Mutating a nanobody against a MoaD/ThiS family protein

A lone tryptophan, set on a strand beside a proline, marks the site studied here on a MoaD/ThiS family protein from Chloroflexota. Loops and a short helix supply most of the remaining surface.

The target sequence is MEIEVKLYGQLRRYRPEGATGAAHQPFAWPLTAGDTAVSLAQALGIPDGLVNAVAVNGTAVQPDTPLHPGDKVSLFPPSAGGV

The starting nanobody is EVQLVESGGGVVQPGGSLRLSCAASGFTFSKYPMYWYRQAAGIERELIASIIRDGSTPYVDSVKGRFTISRDNSENTMYLQMNSLRAEDTGLYYCAALIPSEENPSSLKRYWGQGTLVTVSS

This is the structural model for those sequences.
């Protein structure tokens, strides 16, 4: 069971080793039941506070919202002016 | 082929300590992130600790300050040092690695060990 993940801006450096495609493109991620954007960011190695916003299937959500197979998940960093 | 074998589980009193090991083979150990998950009875597996390629080690809040993940690349072994154990820590502990799938190398696959049981009881 998988989700599709897209990392924006400076978060692209946390793209996992072995994922195919260019840094700005989405990648498939193997989902574990109960995963949220919080656990996804942790598993990608993204430092606390560097994920400013989360969208799932085009809708902004809270980071602790459960993820489900087939979700399209976007992670956004703080804006350049707000770092 | 990828193999992960956990060991070090057992029965321990509250406040006690255990050290879990995960022996890994079949991939370049230092190249990929490694993880510890736990699963209490009737609950989904929970990611509790990660060790990332850049050396960072994020933890969930419930284990921060009590558990320490580490790896020894010369022994192809990851560890979880568990201190100040509580009854809530009881469960089956799995190590995992995230690496390209042998069947479809364009996608990542999470490989699992069989688990080692930790029981915290008075």
């Amino acid at each position: 069971m998988e989700i599709e993940v897209k990392l924006y801006g400076q978060l692209r450096r946390y793209r996992p080793e072995g994922a195919t495609g260019a840094a700005h493109q989405p990648f498939a991620w193997p989902l574990t039941a109960g995963d949220t954007a919080v656990s996804l960011a942790q598993a990608l190695g993204i430092p606390d506070g560097l994920v400013n916003a989360v969208a799932v299937n085009g809708t902004a959500v809270q980071p602790d919202t459960p993820l489900h197979p087939g979700d399209k998940v976007s992670l956004f960093p703080p804006s350049a002016g707000g770092v | 082929e990828v193999q992960l074998v956990e060991s070090g589980g057992g029965v321990v009193q509250p406040g006690g300590s255990l050290r879990l090991s995960c022996a890994a083979s079949g991939f370049t150990f230092s190249k990929y992130p490694m993880y510890w998950y736990r699963q209490a009875a009737g609950i989904e597996r929970e990611l509790i600790a990660s060790i990332i390629r850049d050396g960072s080690t994020p933890y969930v809040d419930s284990v921060k300050g009590r558990f320490t993940i580490s790896r020894d690349n010369s022994e192809n072994t990851m560890y979880l040092q568990m201190n100040s154990l509580r009854a809530e820590d009881t469960g089956l502990y799995y190590c995992a690695a995230l690496i390209p799938s042998e069947e479809n190398p364009s996608s990542l696959k999470r490989y699992w060990g069989q688990g080692t049981l930790v029981t915290v009881s008075s």

All structures and effects here are computed, and none has been confirmed by experiment. Each variant is compared with the template, meaning the best design so far. Residues are numbered sequentially along each chain, without an antibody numbering scheme.

1. The binder's Tyr35, in CDR1, rests against target Ala43 on the helix and hydrogen bonds to its backbone. True or false: Y35V changes binding very little? False; predicted binding deteriorates sharply. The variant has no reliable pose, but valine is shorter and lacks a hydroxyl, so it probably cannot reproduce tyrosine's interactions.

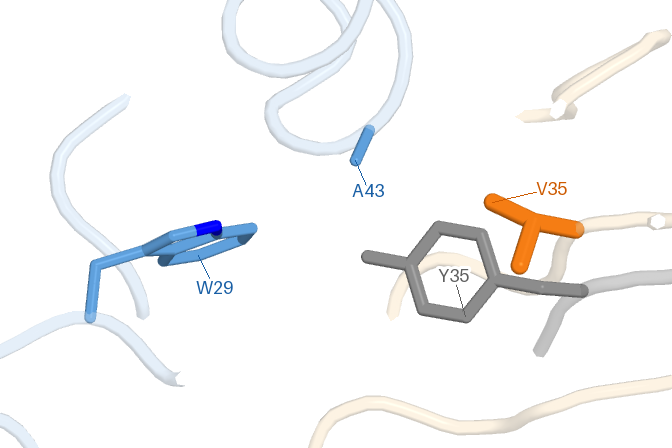
Y35V is shown with the old side chain in gray, the new one in orange, and target Trp29 and Ala43 in blue. The close-ups each come from a single predicted structure, whose polar contacts are dashed; some don't hold up in repeat predictions, and the text doesn't count them.

2. The binder's Leu98, in CDR3, lies against target Trp29 and Pro30. Which binds more strongly, L98Y or the template? The template does, by a wide predicted margin. No dependable placement emerges for the variant, and the large, rigid tyrosine may simply not fit here.

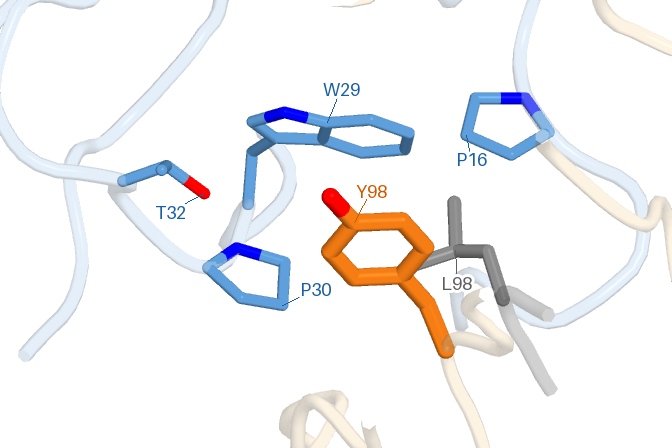
L98Y is shown with target Pro16, Trp29, Pro30 and Thr32.

3. The binder's Ser107, in CDR3, only grazes target Glu2. Does S107R leave binding unchanged? No, predicted binding goes up, and this variant becomes the template. Arg107 forms a salt bridge with Glu2 and leans on target Ala28. Its long, positive side chain probably helps by reaching a carboxylate that serine can hardly engage.

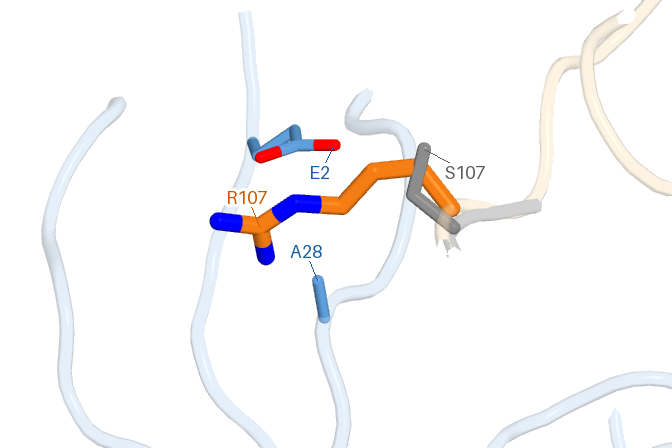
S107R is shown with target Glu2 and Ala28.

4. In the template carrying Arg107, Tyr35 still contacts target Ala43 and bonds to its backbone. True or false: Y35V makes little difference in this setting? False; modelled binding again falls steeply. No pose can be trusted, and the added salt bridge apparently cannot compensate for losing the tyrosine.

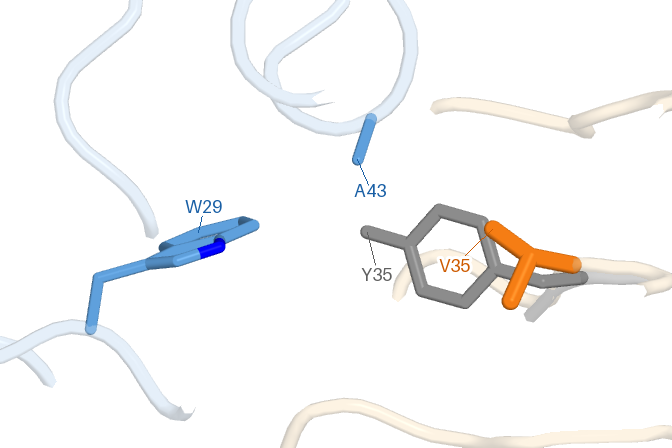
Y35V is shown with target Trp29 and Ala43.

5. The binder's Arg110, in CDR3, packs against target Pro30 and hydrogen bonds to its backbone and to target Thr32. Which ranks higher, R110N or the template? The template is predicted to bind far more strongly. Asn110 keeps the packing but loses the hydrogen bonds, probably because it is too short to reach those partners. Elsewhere, binder Arg107 gains packing with target Glu2, while binder Lys31 loses its packing with target Glu17.

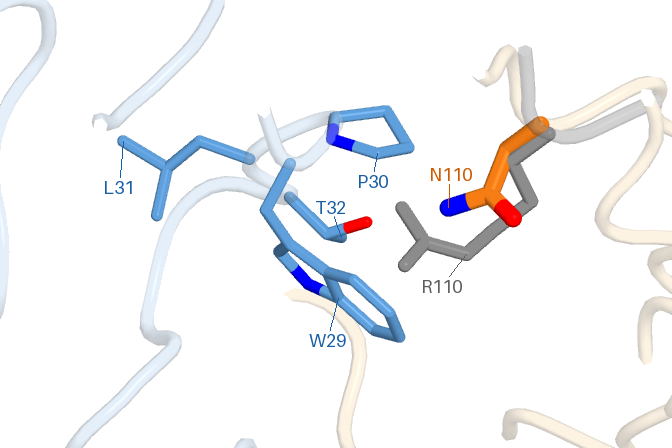
R110N is shown with target Trp29, Pro30, Leu31 and Thr32.

6. The binder's Leu108, in CDR3, nestles against a target loop at Pro16, Gly18 and Ala19. Does L108N leave binding unchanged? No, computed binding drops greatly. The variant cannot be placed with confidence. A plausible cause is that the polar amide gives up water without finding good partners on this largely nonpolar patch.

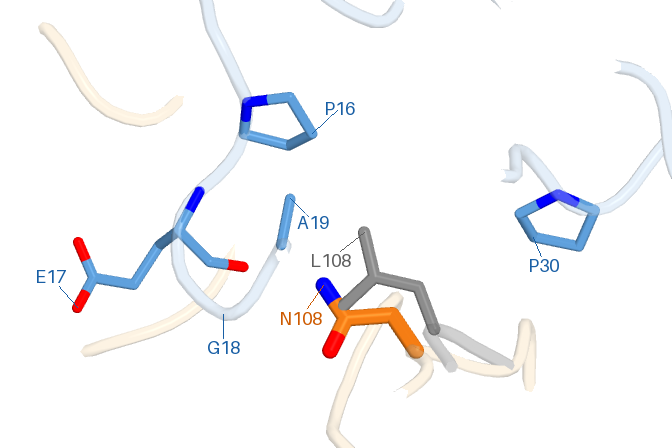
L108N is overlaid on the template's pose, with target Pro16, Glu17, Gly18, Ala19 and Pro30.

7. L108Q puts a longer amide in place of the same leucine, which meets target Pro16, Gly18 and Ala19. True or false: binding hardly changes? False; it is predicted to deteriorate severely. Again no reliable pose results, and extra reach does not seem to make an amide acceptable.

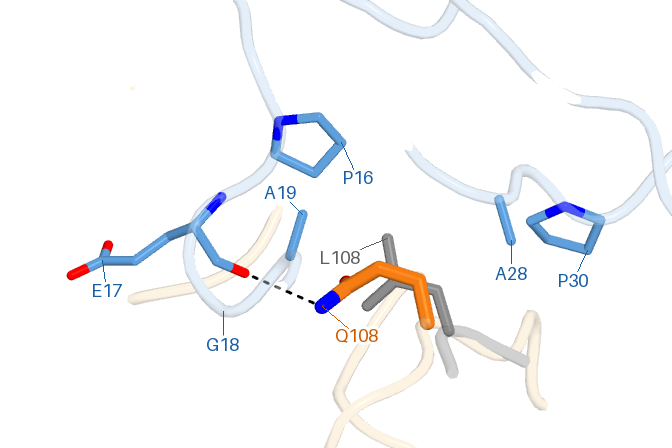
L108Q is shown with target Pro16, Glu17, Gly18, Ala19, Ala28 and Pro30.

8. L108M exchanges that leucine on the target loop for another hydrophobic residue. Which binds more strongly, variant or template? The prediction heavily favors the template. The variant's contacts are uncertain, but taken with the amides, the result suggests that leucine's branched shape matters as well as its nonpolar character.

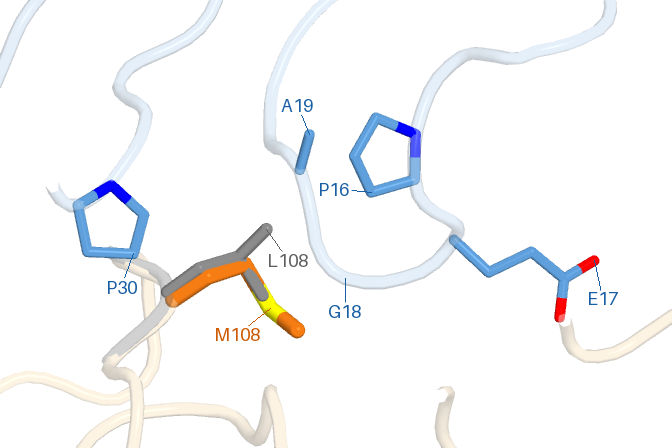
L108M is shown with target Pro16, Glu17, Gly18, Ala19 and Pro30.

9. The binder's Ser50, in CDR2, hydrogen bonds to target Gln42 on the helix. Does S50Y leave binding unchanged? No, expected binding is much weaker. There is no trustworthy pose to inspect. Tyrosine keeps a hydroxyl but carries it on a bulky ring, which probably crowds the helix.

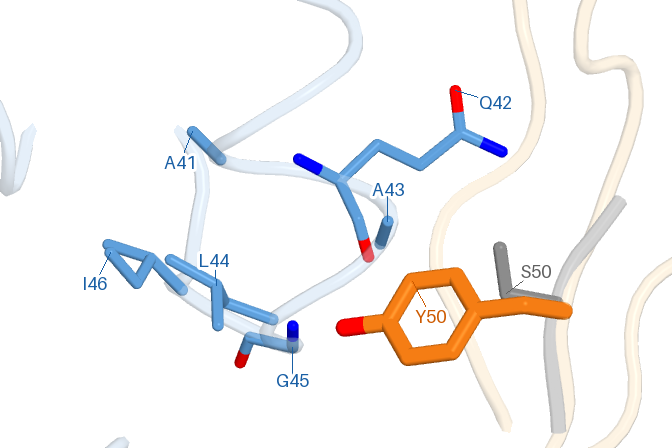
S50Y is overlaid on the template's pose, with target residues Ala41 through Ile46.

10. The template's Ser106, in CDR3, makes only slight contact with target Thr20. True or false: S106W has little effect? False; predicted binding suffers badly. The complex is too uncertain to show why, though tryptophan's bulk might obstruct the approach or disturb the CDR3 loop.

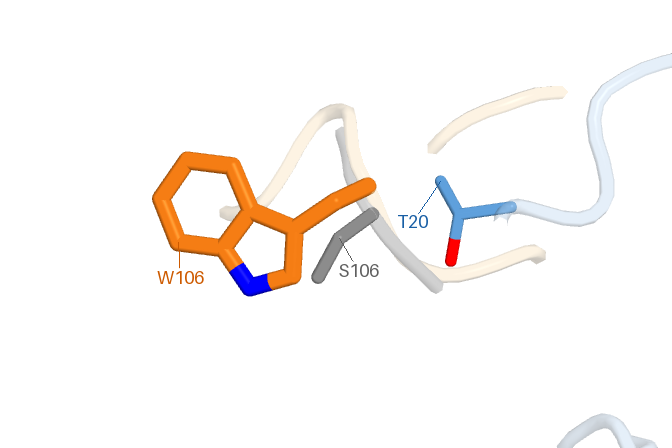
S106W is shown with target Thr20.

11. L98I moves the branch point of the binder side chain that lies against target Trp29 and Pro30. Which binds more strongly, variant or template? The variant is predicted to be far stronger and becomes the template. Ile98 keeps the same partners, while binder Leu108 now also meets Trp29. Binder Arg110 trades its hydrogen bond to target Thr32 for packing and gains a salt bridge with target Asp35. Isoleucine's shape may help neighboring parts of CDR3 settle against the target.

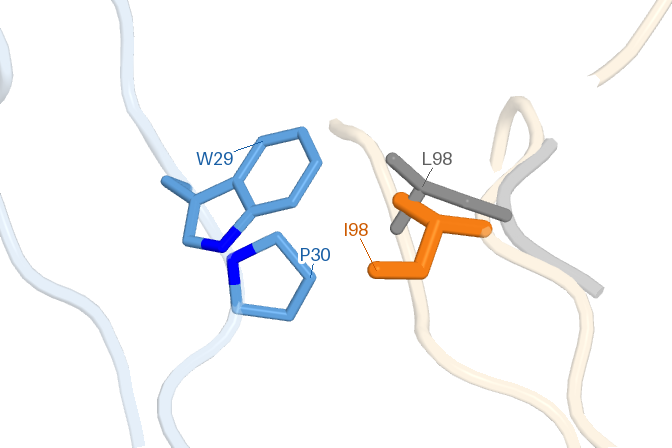
L98I is shown with target Trp29 and Pro30.

12. With Ile98 and Arg107 in the template, Tyr35 retains its packing and hydrogen bond to target Ala43. Does Y35V now leave binding unchanged? No, modelled binding goes down sharply. This time a pose is available, in which Val35 touches Ala43 without the hydrogen bond. Binder Ser50 shifts its bond to the backbone of target Gln42, binder Ile52 meets target Tyr14, and binder Ser56 bonds to the backbone of target Gly45. These adjustments apparently cannot replace what tyrosine supplies.

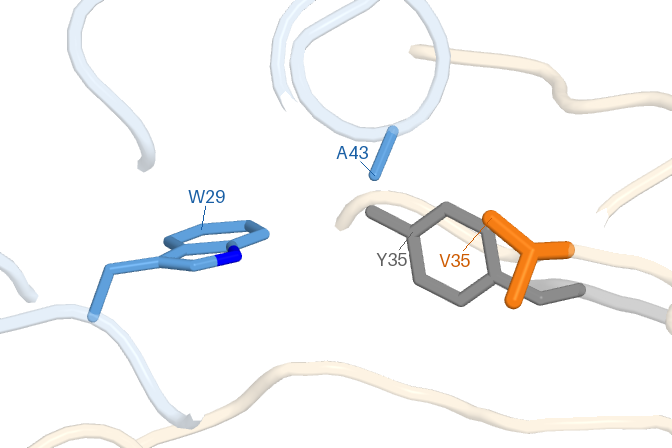
Y35V is shown with target Trp29 and Ala43.

13. The binder's Ser106 still just brushes target Thr20. True or false: S106N changes binding very little? True; predicted binding is about the same, and the template keeps serine. Asn106 makes equally faint contact. Set beside the tryptophan result, this suggests room for a small polar residue but not a bulky one.

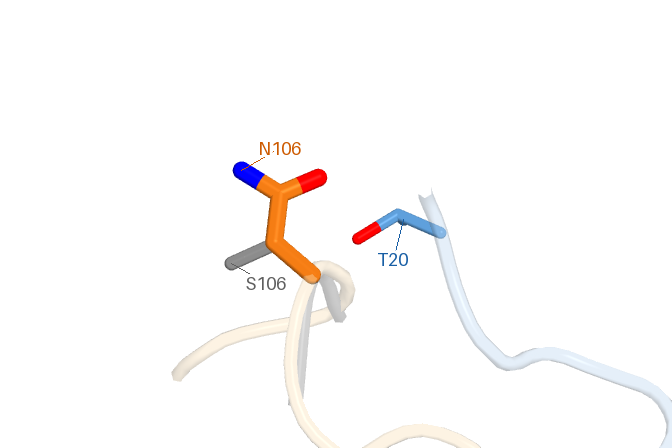
S106N is shown with target Thr20.

14. The binder's Arg53, in CDR2, forms a salt bridge with target Glu17. Which binds more strongly, R53K or the template? Neither; they look equivalent in the prediction, so arginine stays. Lys53 preserves the salt bridge, suggesting that either positive side chain can serve.

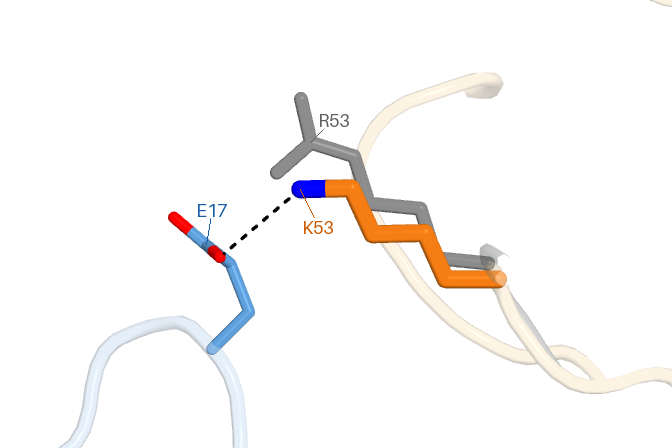
R53K is shown with target Glu17.

15. Y35R substitutes a long hydrogen bond donor for the binder tyrosine that packs against target Ala43 and bonds to its backbone. Is binding unchanged? No, computed binding is far weaker. Arg35 keeps the hydrogen bond but loses the packing. Binder Ser50 and Pro58 lose their contacts with target Gln42, although binder Arg110 regains its bond to target Thr32. Valine and arginine each preserve part of tyrosine's role, so the position probably needs both parts together.

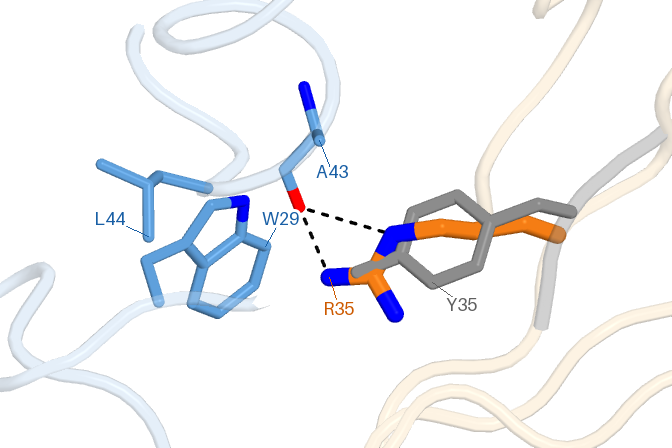
Y35R is shown with target Trp29, Ala43 and Leu44.

16. The binder's Tyr59, in CDR2, scarcely reaches target Gln42. True or false: Y59P makes little difference? False; predicted binding deteriorates, and the template stands. Pro59 remains marginal, but binder Pro58 loses its packing against Gln42, and binder Ser50 switches to that residue's backbone. The salt bridge between binder Arg110 and target Asp35 also disappears. Proline may constrain the backbone in a way that displaces other contacts.

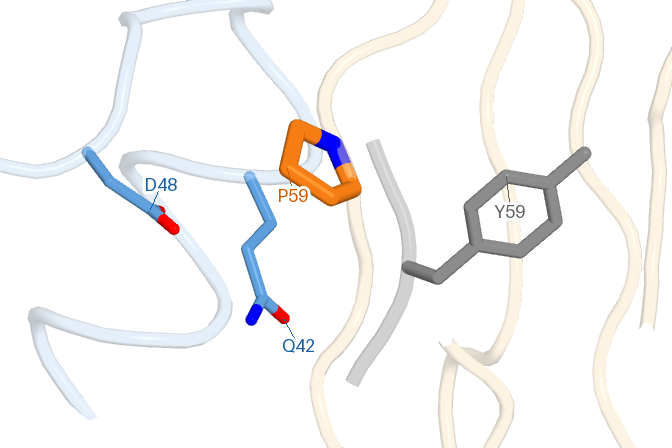
Y59P is shown with target Gln42 and Asp48.

The best design carries L98I and S107R and is predicted to bind far better than the starting nanobody, with a confidently modelled interface. Its sequence is EVQLVESGGGVVQPGGSLRLSCAASGFTFSKYPMYWYRQAAGIERELIASIIRDGSTPYVDSVKGRFTISRDNSENTMYLQMNSLRAEDTGLYYCAAIIPSEENPSRLKRYWGQGTLVTVSS

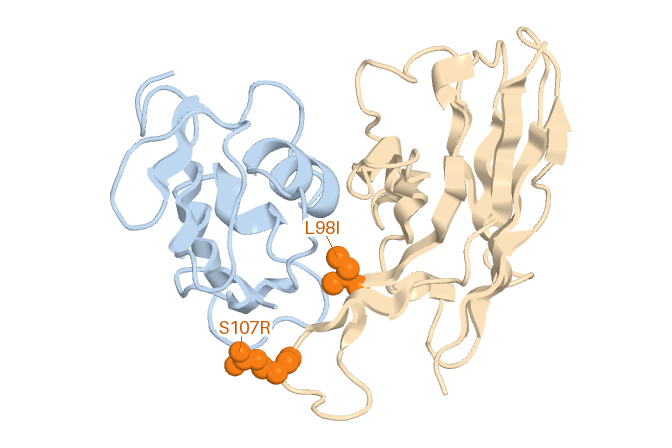
The final complex is shown with the target in pale blue, the binder in pale orange, and the side chains changed by L98I and S107R as orange spheres.

The predictions favor a binder that engages the target's helix as well as the surface around Trp29. At the helix, they favor tyrosine at binder position 35, for both packing and hydrogen bonding to target Ala43, with the binder's small Ser50 and its Pro58 holding target Gln42. In CDR3, they favor closely fitted, branched hydrophobic residues: isoleucine at 98 against target Trp29 and Pro30, and leucine at 108 against target Pro16, Gly18 and Trp29.

Around these contacts, long positive side chains suit the target's acidic residues. Binder Arg107 pairs with Glu2, binder Arg110 pairs with Asp35 while bonding to the backbone of target Pro30, and either arginine or lysine at 53 pairs with Glu17. On the binder, the predictions disfavor large aromatics at 50, 98 and 106, amides or methionine at 108, valine or arginine at 35, asparagine at 110, and proline at 59.